The target was 8-oxo-dGTP diphosphatase from Bifidobacterium, a type of enzyme that hydrolyses an oxidized nucleotide before it can enter DNA.

Target sequence: MDSHAKIINVVGAAIVRDGAVLCAQRGPGKSLAGYWEFPGGKIEPYETARQALHREIEEELLCEIEVADEVCTSEYAYDFGTVRLITFICHLINGMPRLTEHTDIRWLDPSAMPQLNWAPVDRTAVGIIAGMRFLTQTTSDTSGEPSRS

The starting design was a 74-residue minibinder: NEEKRKKIRSILKRIEALMEFAEKVMKEMAEAAASSEKSPEEKAKARREHLQDLRNIVGALQTFLNRLELVLSQ

The two are predicted to dock like this:
Amino acid sequence: MDSHAKIINVVGAAIVRDGAVLCAQRGPGKSLAGYWEFPGGKIEPYETARQALHREIEEELLCEIEVADEVCTSEYAYDFGTVRLITFICHLINGMPRLTEHTDIRWLDPSAMPQLNWAPVDRTAVGIIAGMRFLTQTTSDTSGEPSRS
Amino acid sequence: NEEKRKKIRSILKRIEALMEFAEKVMKEMAEAAASSEKSPEEKAKARREHLQDLRNIVGALQTFLNRLELVLSQ
Repeated sequence: MDSHAKIINVVGAAIVRDGAVLCAQRGPGKSLAGYWEFPGGKIEPYETARQALHREIEEELLCEIEVADEVCTSEYAYDFGTVRLITFICHLINGMPRLTEHTDIRWLDPSAMPQLNWAPVDRTAVGIIAGMRFLTQTTSDTSGEPSRS
Repeated sequence: NEEKRKKIRSILKRIEALMEFAEKVMKEMAEAAASSEKSPEEKAKARREHLQDLRNIVGALQTFLNRLELVLSQ
């Protein structure tokens, strides 16, 4: 009954490059400013989750990604509504991420990611990624992009 | 076929990671409950957040199990 109100469907990209994962710090003037997140945004009408992620990353980081496997879907009830986040492993294809809206970005080894102050809804994906040594299998399936630390 | 086997293996790896993360969350929850430094209010807040993490993990496990069933039925 409560599922019809205040559910915000969002996508996030865990962008992998050379065995490290891109972590982004939310900018000022937004809810949860200063918390870390996987970059992404709301799924708009008429687009799939994967299409939304391609669009958001191009807008926010000015780069091109390949969207790979889903990590998880997680929810968290914030004061402004319940966020339902779908997190995907992504690979950097073109360009390098540039700051436009985020305060900072960092490339971290998965095991170091939990040290950041993550937005609550992102914690599940962080926990999964931090607990796996799967970078070679994930990135090696796209040939030509080594995943070594 | 090989594509099907890759999908199954990927799903199983996600399930394994979720179970490992759940164990970590349960350990953190026990440590917070036993803390001599946290106030009762801080303990209650930590408990609520850890339970939400576990709820998210359970939901993700359900999703991957449903996806696994679909792949196996193909």

The site on the target combined strand residues (Val71, Cys72 and Ser74 through Ala77), a helical face (Pro120, Arg123, Thr124, Gly127, Ile128 and Gly131) and the loop residues Glu70 and Met132. The binder met it with two helices. Nothing here was measured: every structure and every outcome was computed. Each design was made from the running best, initially the starting design, and compared with it.

## Design 1: Glu49Lys and Asp53Thr

Against the target, the Glu49Lys and Asp53Thr variant was predicted to perform far worse than the running best. On the binder's second helix, Glu49 had only grazed the target's Tyr76 and Arg123, while Asp53 had formed a salt bridge with that arginine. The variant could not be placed reliably on the target. Removing two negative charges and adding a positive one near an arginine was plausibly unfavorable, although neither substitution could be blamed alone.

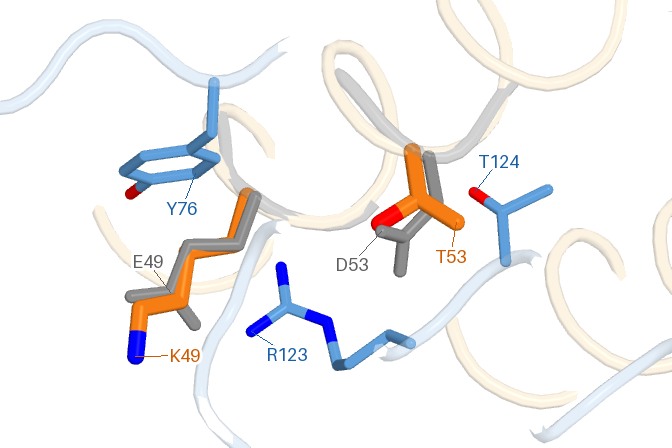
Glu49Lys and Asp53Thr, laid onto the earlier design's pose near the target's Tyr76, Arg123 and Thr124, with old side chains in gray, new ones in orange and target residues in blue. The close-ups each come from a single predicted structure, whose polar contacts are dashed; only those that persist from model to model count as bonds in the text.

## Design 2: Phe21Ala and Lys24Ala

With Phe21Ala and Lys24Ala, affinity for the target was estimated to be far lower than that of the running best. On the binder's first helix, Phe21 had rested against the target's Arg123, Thr124 and Gly127, whereas Lys24 had merely brushed the target's Pro114. No dependable binding arrangement emerged. Glycine leaves a helix surface open for a broad ring to cover, so losing the phenylalanine was the likelier cause, though this pair did not isolate it.

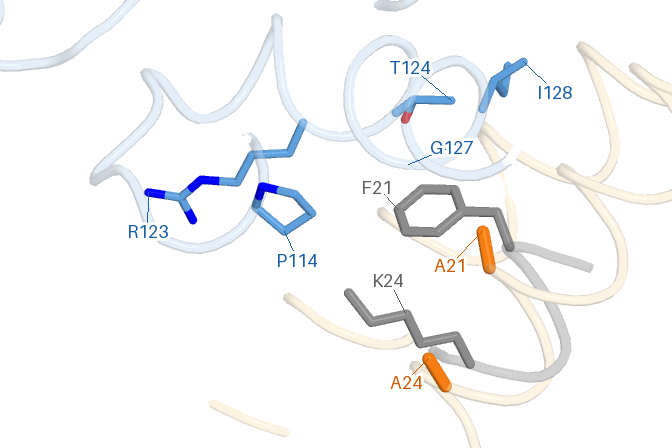
Phe21Ala and Lys24Ala with the target's Pro114, Arg123, Thr124, Gly127 and Ile128.

## Design 3: Arg14Met

Swapping in Arg14Met gave a stronger predicted binder. Arg14, on the binder's first helix, had made a hydrogen bond to the backbone of the target's Glu70. Methionine instead packed against the target's Met132. An exposed hydrogen bond competes with water and often gains little, so a flexible nonpolar side chain beside another methionine may have been the better bargain. This design became the running best.

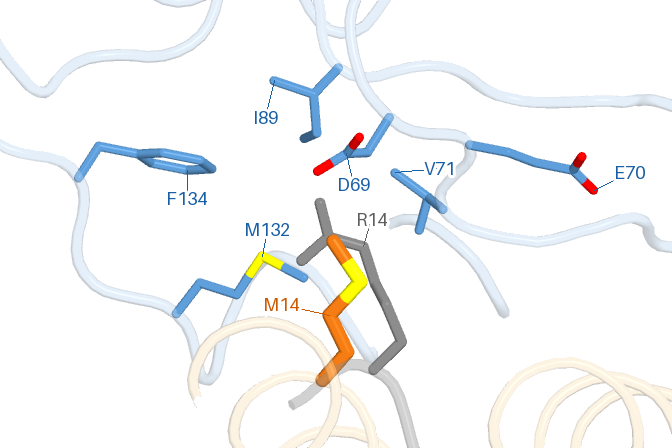
Arg14Met with the target's Asp69, Glu70, Val71, Ile89, Met132 and Phe134.

## Design 4: Phe21His

The Phe21His variant was predicted to perform much worse against the target than the running best. The binder's Phe21 had covered the target's Arg123, Thr124 and Gly127, and with histidine the position of the binder became uncertain. Histidine is also aromatic, but it is smaller and more polar, which suggested that this patch needed a broad nonpolar face.

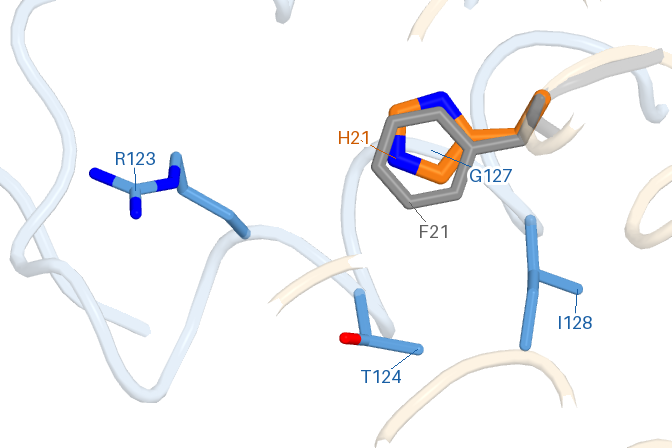
Phe21His, laid onto the earlier design's pose, with the target's Arg123, Thr124, Gly127 and Ile128.

## Design 5: Ile57Val

The Ile57Val variant's affinity was estimated to be far higher than that of the running best. Isoleucine and valine alike made only glancing contact with the target's Thr124 from the binder's second helix. Elsewhere, the binder's Phe64 regained packing against the target's Val71 that it had shown in the starting design. Trimming one carbon may have let the helices settle more closely, but the contacts did not explain so large a gain. Val57 was carried forward alongside Met14.

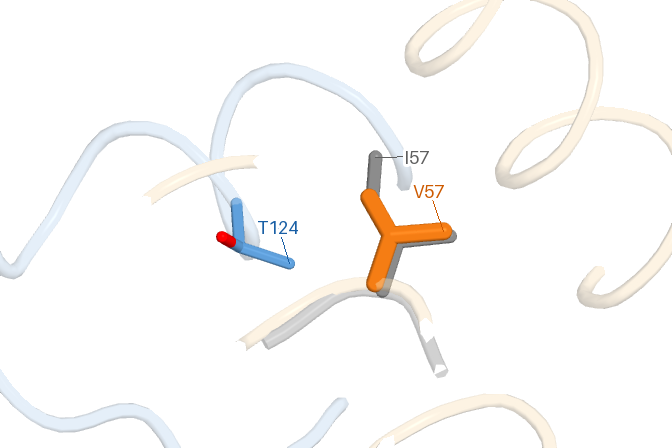
Ile57Val with the target's Thr124.

## Design 6: Asn56Asp

Swapping in Asn56Asp left a much weaker predicted binder. Asn56, on the binder's second helix, had packed against the target's Ser74 and Thr124 and hydrogen-bonded to the backbone of its Glu75. The variant yielded no trustworthy model of the complex. Aspartate has nearly the same shape, but it cannot donate a hydrogen bond as the amide can, and its charge was probably costly to bury between the target's strand and helix.

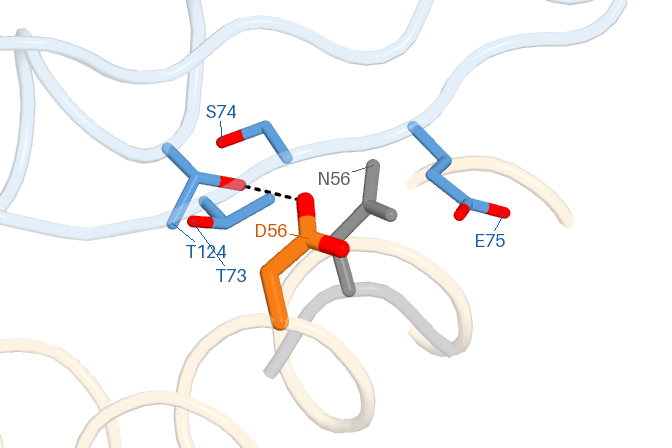
Asn56Asp with the target's Thr73, Ser74, Glu75 and Thr124.

## Design 7: Arg48Lys and Glu49Met

Against the target, the Arg48Lys and Glu49Met variant was predicted to outperform the running best. Both positions lay on the binder's second helix. Arg48 had made no lasting contact, whereas Lys48 packed against the target's Tyr76 and hydrogen-bonded to the backbone of its Ala77. Glu49 by now packed against the target's Tyr76 and Arg123, and Met49 kept these partners and added Pro120.

Tyrosine and proline rings offer good surfaces for long aliphatic side chains, which could account for the gain, though the credit could not be divided. Both substitutions joined the running best.

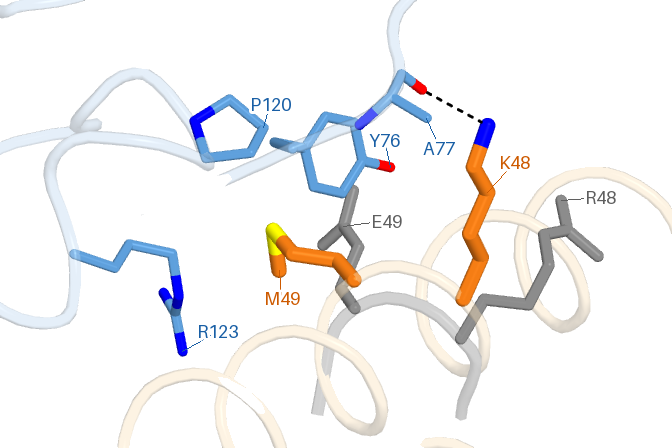
Arg48Lys and Glu49Met with the target's Tyr76, Ala77, Pro120 and Arg123.

## Design 8: Asp53Tyr and Arg67Tyr

Affinity with Asp53Tyr and Arg67Tyr was estimated to be far below that of the running best. The binder's Tyr53 packed against the target's Tyr76, Pro120 and Arg123 and hydrogen-bonded to the Pro120 backbone, but gave up aspartate's salt bridge to Arg123. Farther along the binder's second helix, Tyr67 bonded to the backbone of the target's Glu70, which Arg67 by this stage had hardly reached.

The binder also shifted. Its Glu28 lost a salt bridge to the target's Arg123, its Met49 left that same arginine, and its Lys48 lost the bond to the target's Ala77. The new contacts apparently did not repay those displaced.

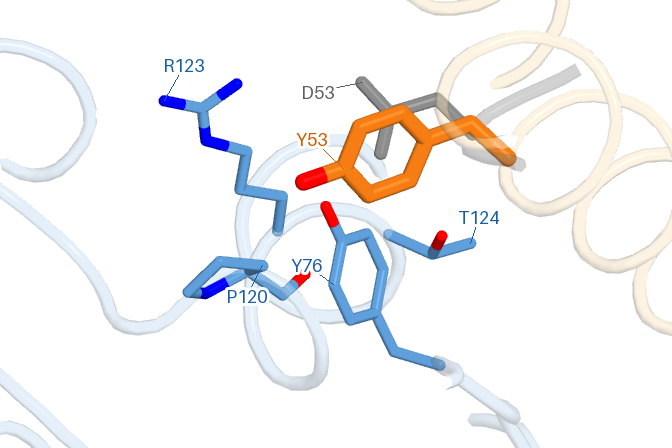
Asp53Tyr with the target's Tyr76, Pro120, Arg123 and Thr124.

## Design 9: Leu18Val and Phe64Ala

Swapping in Leu18Val and Phe64Ala produced a far weaker predicted binder. Leu18 on the binder's first helix and Phe64 on its second had both packed against the target's Ile128. Val18 still did, but Ala64 made no stable contact.

As the binder moved, its Asn56 gained a hydrogen bond to the target's Thr124 and its Arg67 a salt bridge to the target's Asp69. However, its Phe21 left the target's Arg123 and its Lys48 lost the backbone bond to the target's Ala77. Together, the smaller side chains probably left too little nonpolar bulk around the target's isoleucine.

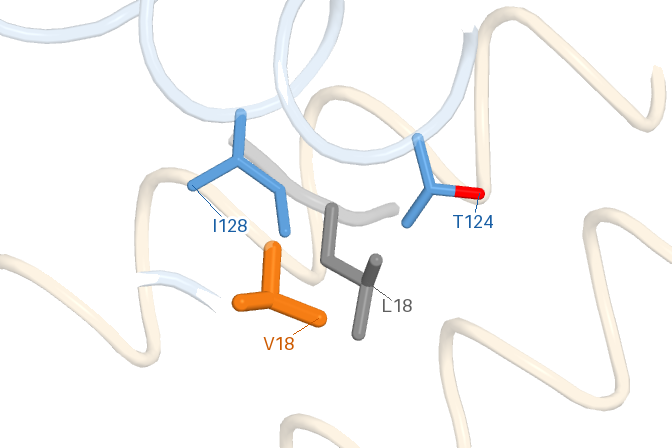
Leu18Val with the target's Thr124 and Ile128.

## Design 10: Phe21Leu and Val25Arg

The Phe21Leu and Val25Arg variant was predicted to fare worse against the target than the running best. The binder's Leu21 kept the packing on the target's Gly127 but not on Arg123 or Thr124. One turn away, Val25 had just skimmed the target's Arg123; Arg25 hydrogen-bonded to that residue's backbone but brought two positive charges close together. The binder shifted, and its Ala17 and Phe64 came off the target's Ile128. Reduced coverage, charge repulsion or both could have been responsible.

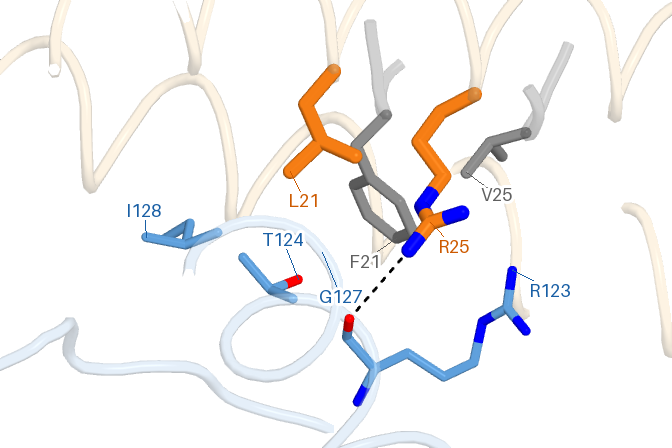
Phe21Leu and Val25Arg with the target's Arg123, Thr124, Gly127 and Ile128.

## Design 11: Phe21Tyr

The Phe21Tyr variant's estimated affinity was lower than that of the running best. The binder's new ring still lay against the target's Thr124 and Gly127 but no longer against Arg123. The added hydroxyl may have demanded room or water that the patch could not provide. Together with the alanine, histidine and leucine variants, this suggested a preference for a large, flat and wholly nonpolar side chain.

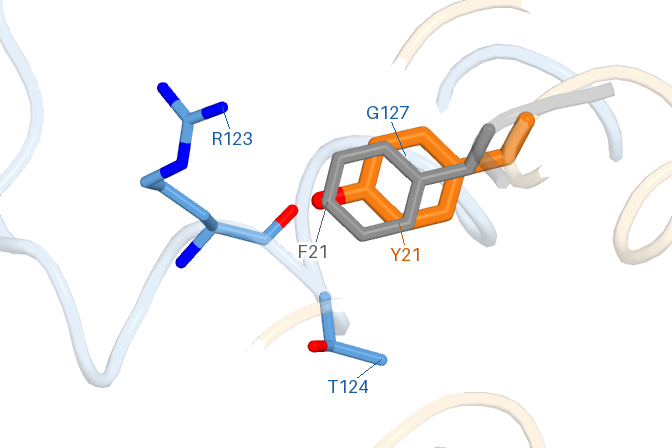
Phe21Tyr with the target's Arg123, Thr124 and Gly127.

## Design 12: Asn56Asp

Swapping Asn56Asp into the running best, which now carried Lys48 and Met49, gave a far weaker predicted binder. This time a complex could be modelled. The binder's Asp56 packed against and hydrogen-bonded to the target's Ser74 and Thr124, but lacked asparagine's bond to the backbone of the target's Glu75.

In the shifted arrangement, the binder's Met14, Glu20 and Phe21 gained contacts with the target's Phe134, Arg133 and Ile128, respectively. Meanwhile, the binder's Ala17 left the target's Ile128, and its Phe21 and Glu28 left the target's Arg123. The neutral amide therefore seemed to help hold the binder in register with the target's strand.

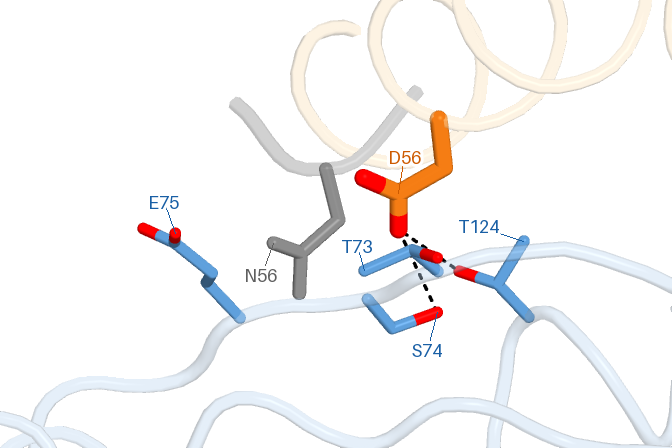
Asn56Asp with the target's Thr73, Ser74, Glu75 and Thr124.

## Design 13: Lys6Arg

Against the target, the Lys6Arg variant was predicted to perform on par with the running best. Neither side chain, near the start of the binder's first helix, held a persistent contact with the target. Exchanging one positive residue for another outside the interface would be expected to matter little, and Lys6 was retained.

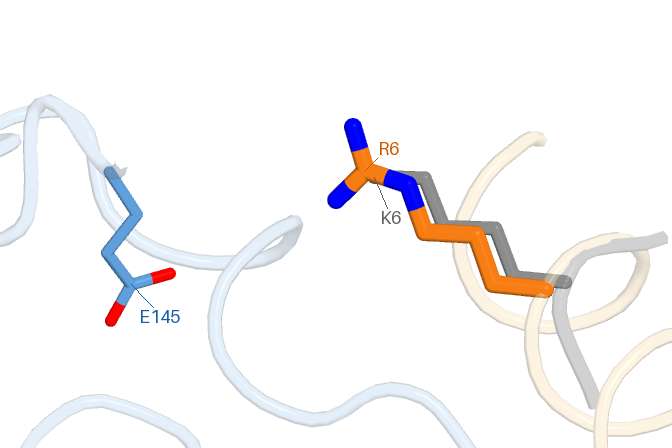
Lys6Arg with the target's Glu145.

## Design 14: Lys45Asp and Asp53Pro

With Lys45Asp and Asp53Pro, estimated affinity fell far below that of the running best. Position 45 on the binder's second helix had no regular partner before or after. Pro53 only brushed the target's Arg123 and Thr124, so the salt bridge disappeared, and the binder's Met49 lost its packing on the target's Tyr76 and Arg123. Proline also lacks the backbone hydrogen that a helix needs, making it the stronger suspect, though it was not tried alone.

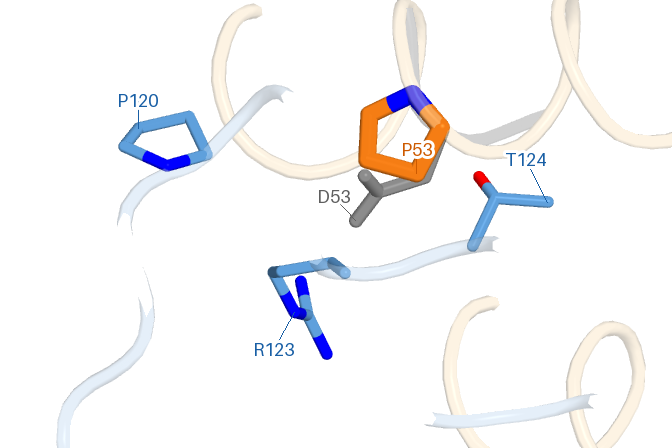
Asp53Pro with the target's Pro120, Arg123 and Thr124.

## Design 15: Asp53Tyr

Swapping in Asp53Tyr alone made the binder much weaker in the prediction. Tyrosine packed against the target's Tyr76 and Arg123 but could not replace the salt bridge. The binder's Lys48 again lost its bond to the target's Ala77, and its Met49 came off the target's Arg123. This substitution was thus sufficient for a large loss without Arg67Tyr. Threonine, proline and tyrosine all removed the negative charge at the binder's position 53, which pointed to charge pairing as its main role.

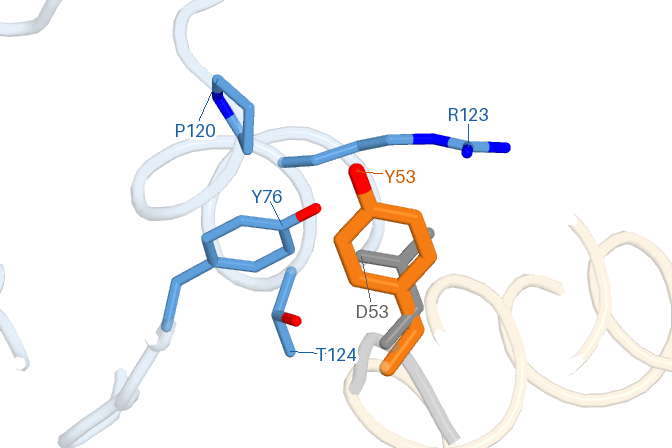
Asp53Tyr with the target's Tyr76, Pro120, Arg123 and Thr124.

## Design 16: Lys48Tyr and Arg67Asp

The Lys48Tyr and Arg67Asp variant was predicted to perform about as well as the running best. Like lysine, the binder's Tyr48 packed against the target's Tyr76 and hydrogen-bonded to the Ala77 backbone. Asp67 gave up only a marginal touch on the target's Glu70. The binder's Gln52 left the target's Glu75 and bonded to the Ala77 backbone instead. Both substituted positions appeared tolerant, although opposing effects might have cancelled. Neither substitution was kept.

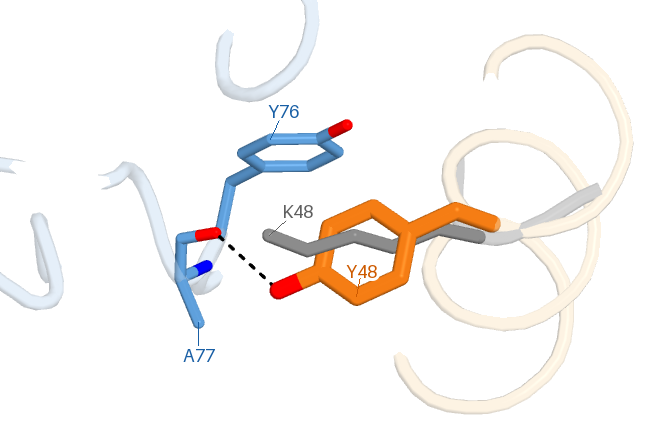
Lys48Tyr with the target's Tyr76 and Ala77.

## The overall best and what the target wanted

The overall best was design 7, which carried Arg14Met, Arg48Lys, Glu49Met and Ile57Val. It was predicted to bind far better than the starting design, and its interface was modelled with confidence.

Final sequence: NEEKRKKIRSILKMIEALMEFAEKVMKEMAEAAASSEKSPEEKAKARKMHLQDLRNVVGALQTFLNRLELVLSQ

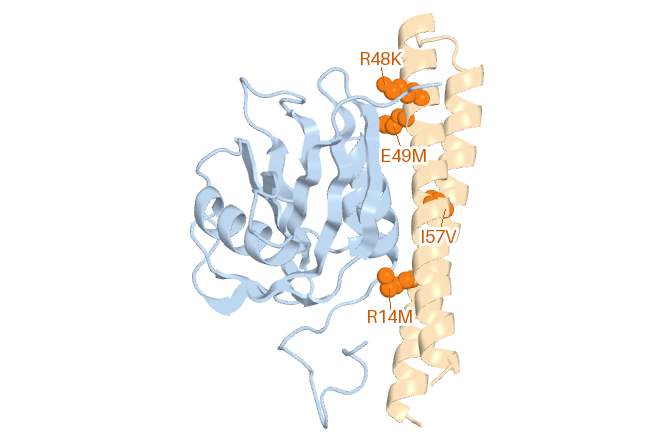
The whole final complex, with the target in pale blue, the binder in pale orange and side chains that differ from the start as orange spheres.

The predictions favored nonpolar coverage of the target's helical face and its surroundings. The binder's Phe21 lay across the target's Arg123, Thr124 and Gly127, and no replacement matched it. The binder's Ala17, Leu18 and Phe64 surrounded the target's Ile128, while its Met14 reached the target's Val71 and Met132. At the binder's position 57, valine was strongly preferred to isoleucine, for reasons the contacts left unclear.

They also favored specific polar partners. The target's Arg123 was best met by a negative side chain at the binder's position 53, supported by the binder's Glu28. The target's strand called for a neutral amide at the binder's position 56, which, like the binder's Gln52, bonded to the Glu75 backbone. Nearby, the target's Tyr76 suited methionine at the binder's position 49 together with lysine, or perhaps tyrosine, at 48.

The changes to avoid, according to the predictions, were a smaller or more polar residue at the binder's position 21, aspartate at 56, loss of the charge at 53, and shrinking 18 and 64 together. Added positive charge near the target's Arg123 was also suspect, although it was only ever tried alongside another substitution.